# A nanobody at the surface of a Knr4/Smi1-like protein

The target is a Knr4/Smi1-like domain-containing protein from Lactobacillales, possibly a single domain of it, and the binder is a nanobody. All structures and binding outcomes here are computed, and none has been tested by experiment.

Target sequence: MWLELLEKIERIESGYGEKLNSPINLDKIKSLSKNEINEVKIFIEQEYSRFLTKVNGLDFNGSVLYGLKTDDNCSAEVYDFFEYNNIWHEVEENKPFVFIGENNISWFVHNPSNDEYLELDMPSAEVVEKFNSLDDLLESFLSDAIEYAS

Starting nanobody: QVQLQESGGGLVAAGGSLRLSCAASGNIEGINSMGWYRQAPGKERELVASIYIDGRTYYADSVKGRFTISRDNAKNTVYLAMASLKPEDTAVYYCAALYLERNYHGKIRRYPKFYWGQGTQVTVSS

Predicted starting complex, target first:
């Protein structure tokens, strides 16, 4: 389960004198997405909130999961979910996807049109791997992040 | 910051050839891949070809067999050799670098971003 992997990352970060980002409140999630693309907003509210209520994004040695910038966390190292989706959507091949995170070689995304979770090659957007769920994507992502850091 | 300078565009007859160049300068050590994108009027930028840091290449299906991407590491320059050009290849061609800035607790930290050149016009006449 990815919660155990997150706990392991927390212990590693503690060794550097760092803490993981504080979780975000569900009420704040619902209020932040008024002006955003509907598919991205829906994904955050229905699926990704399960991660955000544990940690508001993550940057673990270049393995990045997006979070939500808010007024009270503007000094935190949060890679904003909407900001990065806007960046990636500047390229036509990327437009079908909701981008969840990335590492040195891949993007990790949700395709809302067929409910697939994918690892995409960066920058070609070719499919590298398919996951059955957000939970499986997060487990694979965090497991690889820990392996690359060791 | 990374700066990208394109050159080599122009007007060419169908079936002709062009070679685009893109010189990278500035803080180039974080570049993960470089490539060429193109934008026709009224369309978004689309990927044409990429060259990865490890030397692998990628080509869009529409240009496979006609275009070749290559890199001169000594000059930090990427080239796009375009052959058998078609009117459909008419676009502004942008050099792009996918930059992964890394400095994390004394290790490199990621900050993924596209850097874009100014663009060079390629026009293929029928």
């Amino acid at each position: 389960m990815w919660l155990e992997l997150l706990e392991k990352i927390e212990r590693i970060e503690s060794g550097y004198g760092e803490k993981l980002n504080s979780p975000i409140n569900l009420d704040k999630i619902k209020s932040l997405s008024k002006n955003e693309i509907n598919e991205v907003k829906i994904f955050i509210e229905q699926e990704y909130s399960r991660f955000l209520t544990k940690v508001n994004g993550l940057d673990f040695n270049g393995s990045v999961l997006y979070g939500l910038k808010t007024d009270d966390n503007c000094s935190a190292e949060v890679y904003d979910f909407f900001e990065y989706n806007n960046i990636w959507h500047e390229v036509e091949e990327n437009k079908p996807f909701v981008f969840i995170g990335e590492n040195n070689i891949s993007w990790f995304v949700h395709n809302p049109s067929n409910d697939e979770y994918l690892e995409l090659d960066m920058p070609s957007a070719e499919v590298v791997e398919k996951f059955n769920s957000l939970d499986d994507l997060l487990e694979s992502f965090l497991s690889d992040a820990i392996e690359y850091a060791s | 910051q990374v700066q990208l300078q394109e050159s080599g565009g122009g007007l060419v007859a169908a079936g002709g050839s062009l070679r685009l160049s893109c010189a990278a300068s500035g803080n180039i050590e974080g570049i993960n891949s470089m490539g060429w994108y193109r934008q026709a009027p009224g369309k978004e930028r689309e990927l044409v070809a990429s060259i990865y840091i490890d030397g692998r290449t990628y080509y869009a299906d529409s240009v496979k067999g006609r275009f070749t991407i290559s890199r001169d590491n000594a000059k930090n320059t990427v080239y796009l050799a375009m052959a058998s050009l078609k009117p459909e290849d008419t676009a502004v061609y942008y050099c792009a670098a996918l930059y992964l800035e890394r400095n994390y607790h004394g290790k490199i930290r990621r900050y993924p971003k596209f850097y874009w050149g100014q663009g060079t016009q390629v026009t293929v006449s029928s």

Residues are numbered sequentially along each chain, without an antibody numbering scheme. The nanobody's framework lies against target Val91 to Lys95. In CDR2, Tyr52 and Tyr58 meet the target stretch from Asp121 to Glu126. CDR3 covers target Tyr84, Trp88 and Met122 and reaches as far as Glu13.

Each variant alters the nanobody and is compared with the working design, the best one so far.

## CDR2 and its neighbouring loops

Problem: What follows from p.Tyr52Leu in CDR2 with p.Leu100Phe in CDR3?

Solution: The variant comes out far behind in the prediction and cannot be placed reliably on the target. Leucine cannot make Tyr52's hydrogen bond to target Asp121, and phenylalanine may crowd target Asn104 and Met122, where Leu100 rests. Either could be responsible.

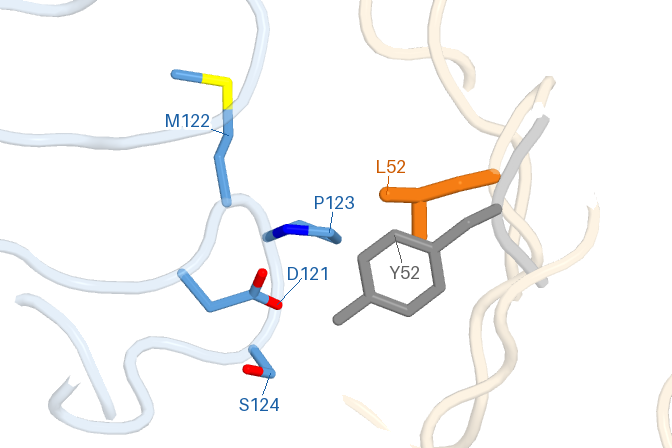
Substitution p.Tyr52Leu beside target Asp121 to Ser124, with the old side chain gray, the new one orange and target residues blue. Dashes in these pictures mark polar contacts in a single prediction; some don't hold up in repeat predictions, and the text doesn't count them.

Problem: How does p.Asn32Trp in CDR1 fare with p.Tyr58Arg in CDR2?

Solution: Predicted binding is much weaker, and the pose is uncertain. Asn32 only grazes target Asn104 and Met122, while Tyr58 lies against target Ser124 and Glu126. Arginine could in principle pair with that glutamate, but it gives up a flat ring, and the bulky tryptophan may also interfere.

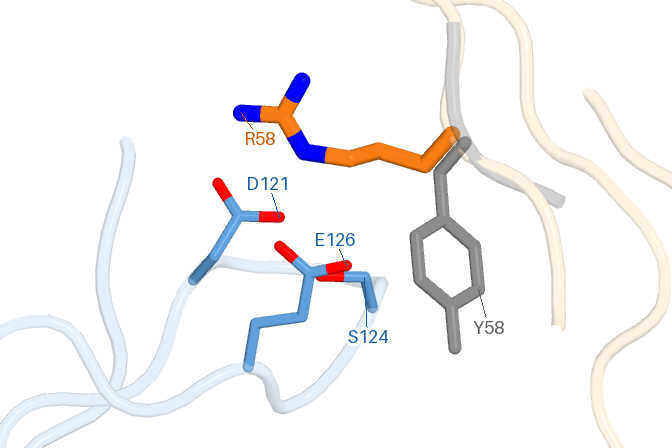
Substitution p.Tyr58Arg near target Asp121, Ser124 and Glu126.

Problem: What about p.Ser33Val in CDR1 with p.Tyr58Lys?

Solution: This pair also falls far behind in the prediction, without a dependable pose. Ser33 only brushes target Pro123, so the more obvious loss is again Tyr58's ring, which a flexible, charged chain may replace poorly.

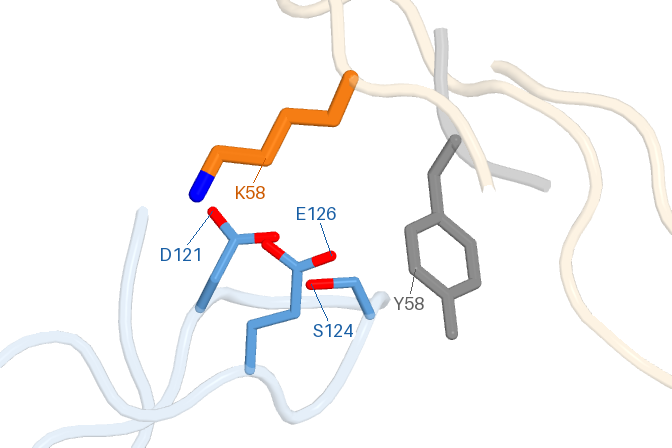
Substitution p.Tyr58Lys near target Asp121, Ser124 and Glu126.

Problem: What happens when p.Tyr52Phe accompanies p.Tyr58Arg?

Solution: The variant is predicted to bind far more weakly, and its placement is unreliable. Phenylalanine keeps the ring but lacks the hydroxyl for bonding to target Asp121. With Tyr58 also gone, the hydroxyl's own worth remains unknown.

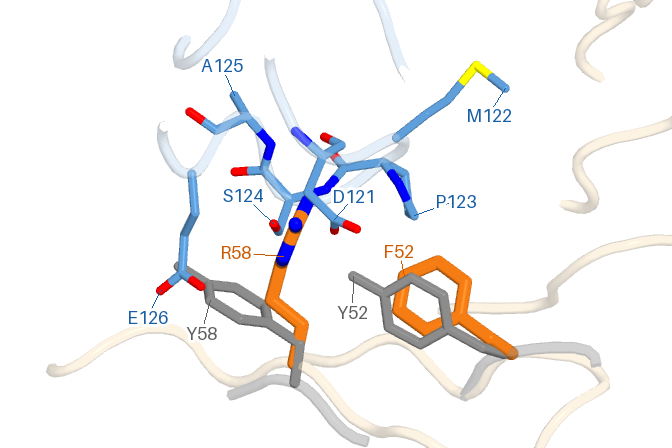
Substitutions p.Tyr52Phe and p.Tyr58Arg near target Asp121 to Glu126, with the variant laid onto the earlier design's pose.

## CDR3 and CDR1

Problem: How does CDR3 take p.Arg110Trp with p.Pro112Tyr?

Solution: The variant comes out behind in the prediction, with no trustworthy pose. Arg110 just reaches target Tyr79, while Pro112 nestles against target Tyr84, Trp88 and Glu102. Two large rings may be more than this space can hold.

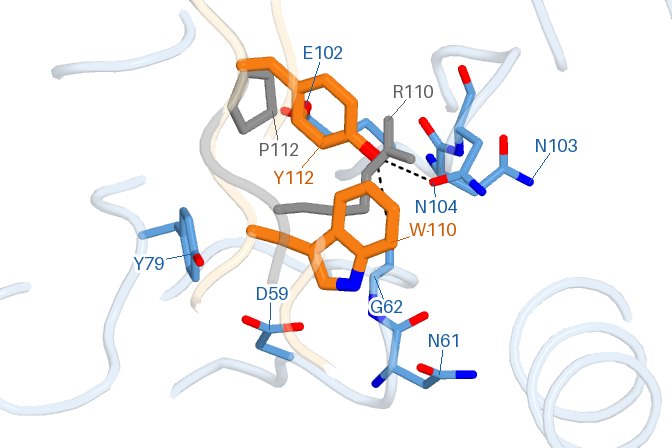
Substitutions p.Arg110Trp and p.Pro112Tyr near target Tyr79, Glu102 and Asn104.

Problem: What comes of p.Leu98Phe with p.Lys107Leu, both in CDR3?

Solution: Weaker binding is predicted, and the pose is again unresolved. Lys107 has no lasting contact to lose, whereas Leu98 fits against target Trp88 and Met122. Crowding by the larger phenylalanine is plausible but unproven.

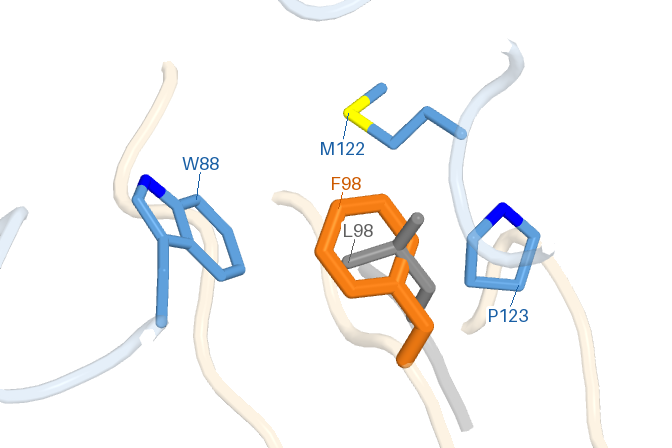
Substitution p.Leu98Phe beside target Trp88, Met122 and Pro123.

Problem: What do p.Asn32Asp and p.Ser33Thr do in CDR1?

Solution: Together they trail the working design in the prediction. Thr33 makes fuller contact with target Pro123, but Asp32 loses asparagine's light touch on target Asn104 and Met122, and its charge may suit this acidic surface poorly. Elsewhere, binder Glu44 loses its salt bridge to target Lys95, and binder Arg109 stops packing against target Glu77.

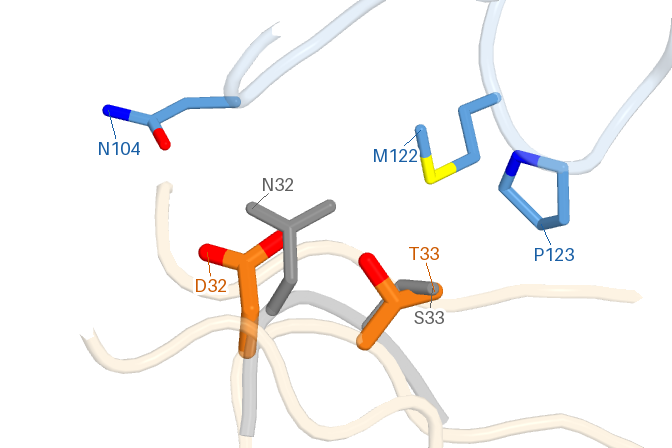
Substitutions p.Asn32Asp and p.Ser33Thr near target Asn104, Met122 and Pro123.

## CDR2 and CDR3 across the shared surface

Problem: What is the effect of p.Ser50Val in CDR2 with p.Pro112Ser in CDR3?

Solution: The variant is predicted to bind more tightly and becomes the working design. Val50 gives target Pro123 a nonpolar partner where serine hardly reaches. Ser112 keeps the contact with target Trp88 and adds a hydrogen bond to target Glu102, which proline cannot donate. Binder Leu98 now meets target Pro123, and binder Arg110 settles against target Tyr79 and Glu102, although the Glu44 salt bridge is lost. Either substitution, or both, may supply the gain.

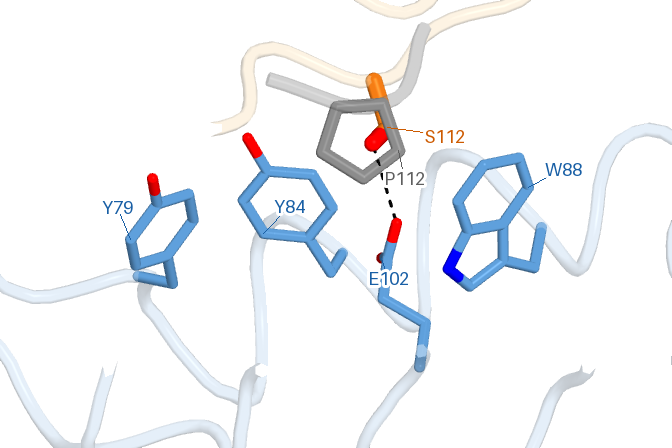
Substitution p.Pro112Ser among target Tyr79, Tyr84, Trp88 and Glu102.

Problem: How does CDR2 respond to p.Val50Trp with p.Tyr52Lys?

Solution: The prediction puts this variant far behind. Trp50 still touches target Pro123, and Lys52 forms a salt bridge with target Asp121, but the tyrosine's packing is gone. Binder Leu100 also leaves target Met122, and binder Glu44 leaves target Lys95. The new charge pair apparently cannot offset the disturbed fit.

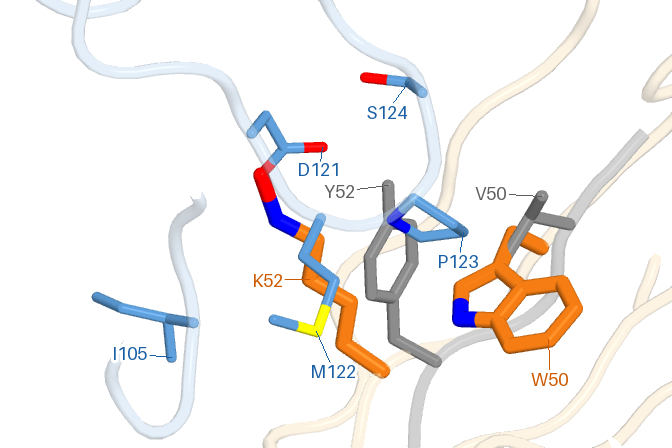
Substitutions p.Val50Trp and p.Tyr52Lys near target Ile105 and Asp121 to Ser124.

Problem: Where do p.Arg109Val and p.Arg110Gly leave CDR3?

Solution: The variant is about level in the prediction, and the working design stays. Val109 exchanges arginine's contact with target Glu77 for a backbone hydrogen bond to target Tyr79. Gly110 gives up a broad network involving target Gly62, Val64, Tyr79 and Glu102 to Asn104. That network may be worth less than it looks, or Val109 may compensate.

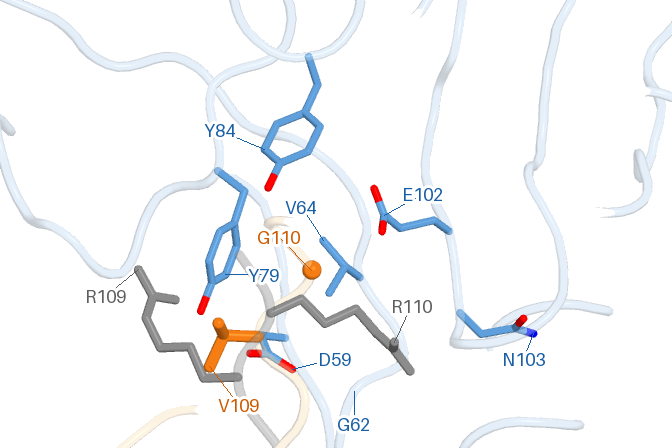
Substitutions p.Arg109Val and p.Arg110Gly near target Gly62, Val64, Tyr79 and Glu102.

Problem: What results from p.Tyr58Leu in CDR2 with p.Ile108Leu in CDR3?

Solution: Binding is predicted to weaken. Leu58 still meets target Ser124 and Glu126, though it has no hydroxyl to offer these polar residues. Leu108 loses isoleucine's hold on target Asn61 and Gly62. New contacts from binder Asn103 to target Asp59 and binder His105 to target Glu13 seem insufficient to make up for this.

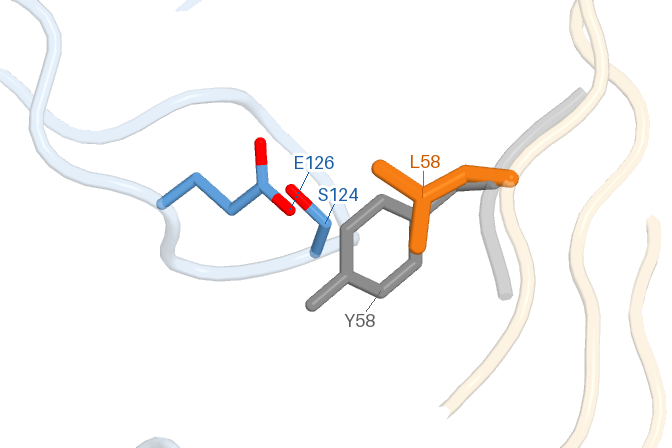
Substitution p.Tyr58Leu beside target Ser124 and Glu126.

Problem: How do p.Arg56Leu in CDR2 and p.Phe114Thr in CDR3 perform?

Solution: They come out behind in the prediction. Leu56 forfeits a salt bridge with target Asp121. Phe114 spans target Trp88, Val91 and Pro123, whereas the small threonine only skims Trp88. Both losses could matter, despite a new backbone hydrogen bond from binder Arg110 to target Asp59.

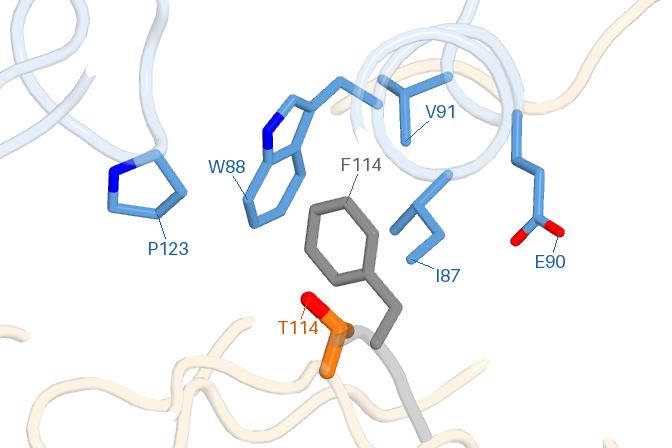
Substitution p.Phe114Thr near target Trp88, Val91 and Pro123.

Problem: What does pairing p.Ser112Asn with p.Phe114Ser do in CDR3?

Solution: The variant is predicted to bind much more weakly. Asn112 keeps a hydrogen bond to target Glu102 and reaches target Asn103 and Met122, but leaves Trp88. Ser114 makes no stable contact, and binder Leu98 and Leu100 lose packing too. Removing the phenylalanine probably loosens the whole hydrophobic cluster, though Asn112 may contribute.

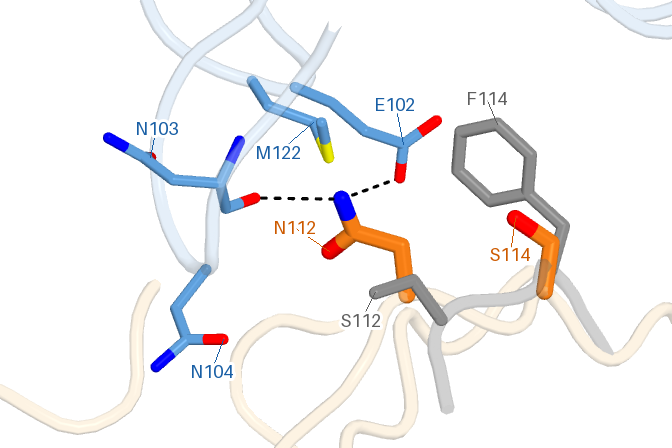
Substitutions p.Ser112Asn and p.Phe114Ser near target Glu102 to Asn104 and Met122, with the old binder laid onto the new pose.

Problem: What follows from p.Tyr52Ile in CDR2 with p.Lys107His in CDR3?

Solution: This variant lands far behind in the prediction, with no reliable placement. Lys107 makes no persistent contact, so suspicion falls on Tyr52. Isoleucine offers target Asp121 and Pro123 neither a hydroxyl nor a ring.

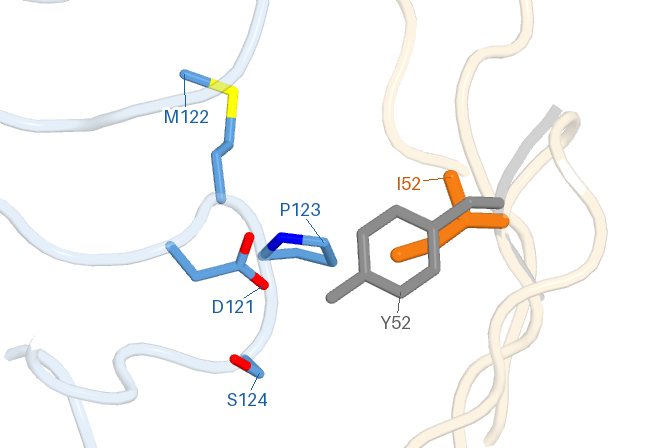
Substitution p.Tyr52Ile beside target Asp121 to Ser124.

## The periphery of CDR3

Problem: How does the design fare with p.Arg102Ile and p.Arg109Leu?

Solution: It comes out ahead in the prediction, and both substitutions join the working design. Neither new side chain holds on to the target, and Arg109's contact with target Glu77 disappears. Binder Asn32 gains a hydrogen bond to the backbone of target Asn104. The contacts explain little here, so the effect may be indirect, through loop shape.

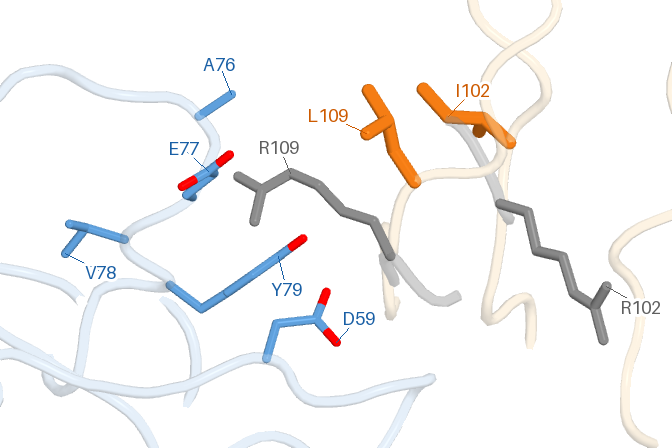
Substitutions p.Arg102Ile and p.Arg109Leu, with target Asp59 and Ala76 to Tyr79.

Problem: What do p.Ile102Tyr and p.Lys113Arg bring?

Solution: Tighter binding is predicted, and both are kept. Tyr102, like isoleucine, stays clear of the target. Arg113 lies against target Ile87, which lysine only grazes, and binder Phe114 gains contact with target Trp107. This fuller packing may explain the result, though neither substitution is tested alone.

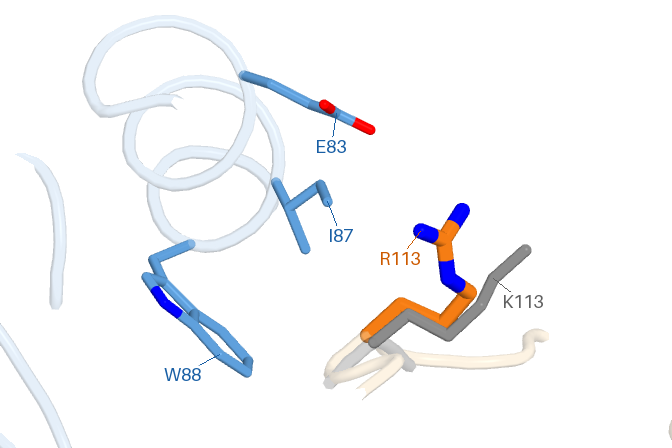
Substitution p.Lys113Arg near target Glu83, Ile87 and Trp88.

## The complete interface

The best design overall carries p.Ser50Val, p.Arg102Tyr, p.Arg109Leu, p.Pro112Ser and p.Lys113Arg. It comes out far ahead of the start in the prediction, with a confidently modelled interface.

Final nanobody: QVQLQESGGGLVAAGGSLRLSCAASGNIEGINSMGWYRQAPGKERELVAVIYIDGRTYYADSVKGRFTISRDNAKNTVYLAMASLKPEDTAVYYCAALYLEYNYHGKILRYSRFYWGQGTQVTVSS

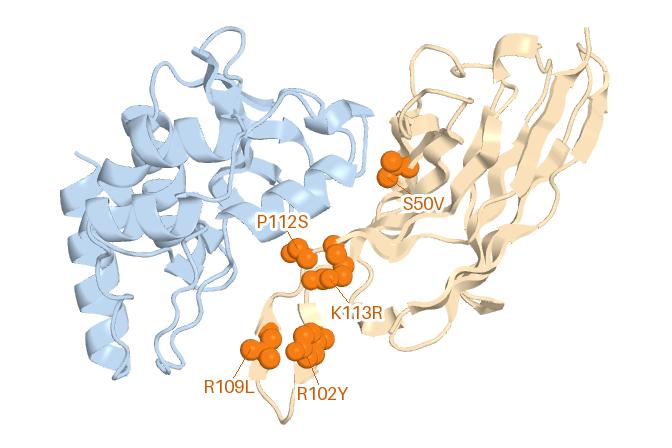
The whole final complex, with the target pale blue, the binder pale orange and side chains that differ from the start as orange spheres.

## What the target wants

The predictions favor hydrophobic cover over target Trp88, Val91, Met122 and Pro123, supplied by binder Val50, Leu98, Leu100 and the ring of Phe114. They also favor tyrosines at binder positions 52 and 58, which combine packing with hydrogen bonds to target Asp121 and Glu126.

A small hydrogen-bond donor at binder position 112 appears to suit target Glu102, and arginine at 113 reaches target Ile87. Binder Arg110 makes many contacts but may be dispensable, and positions 102 and 109 need no direct contact. The unaltered framework grips target Glu90 to Lys95.

The predictions discourage replacing either tyrosine, even with a positive charge near the target's acidic residues, as well as shrinking Phe114 or adding bulky rings at binder positions 50, 98, 100 or 112. Because every variant carries two substitutions, these preferences remain inferences.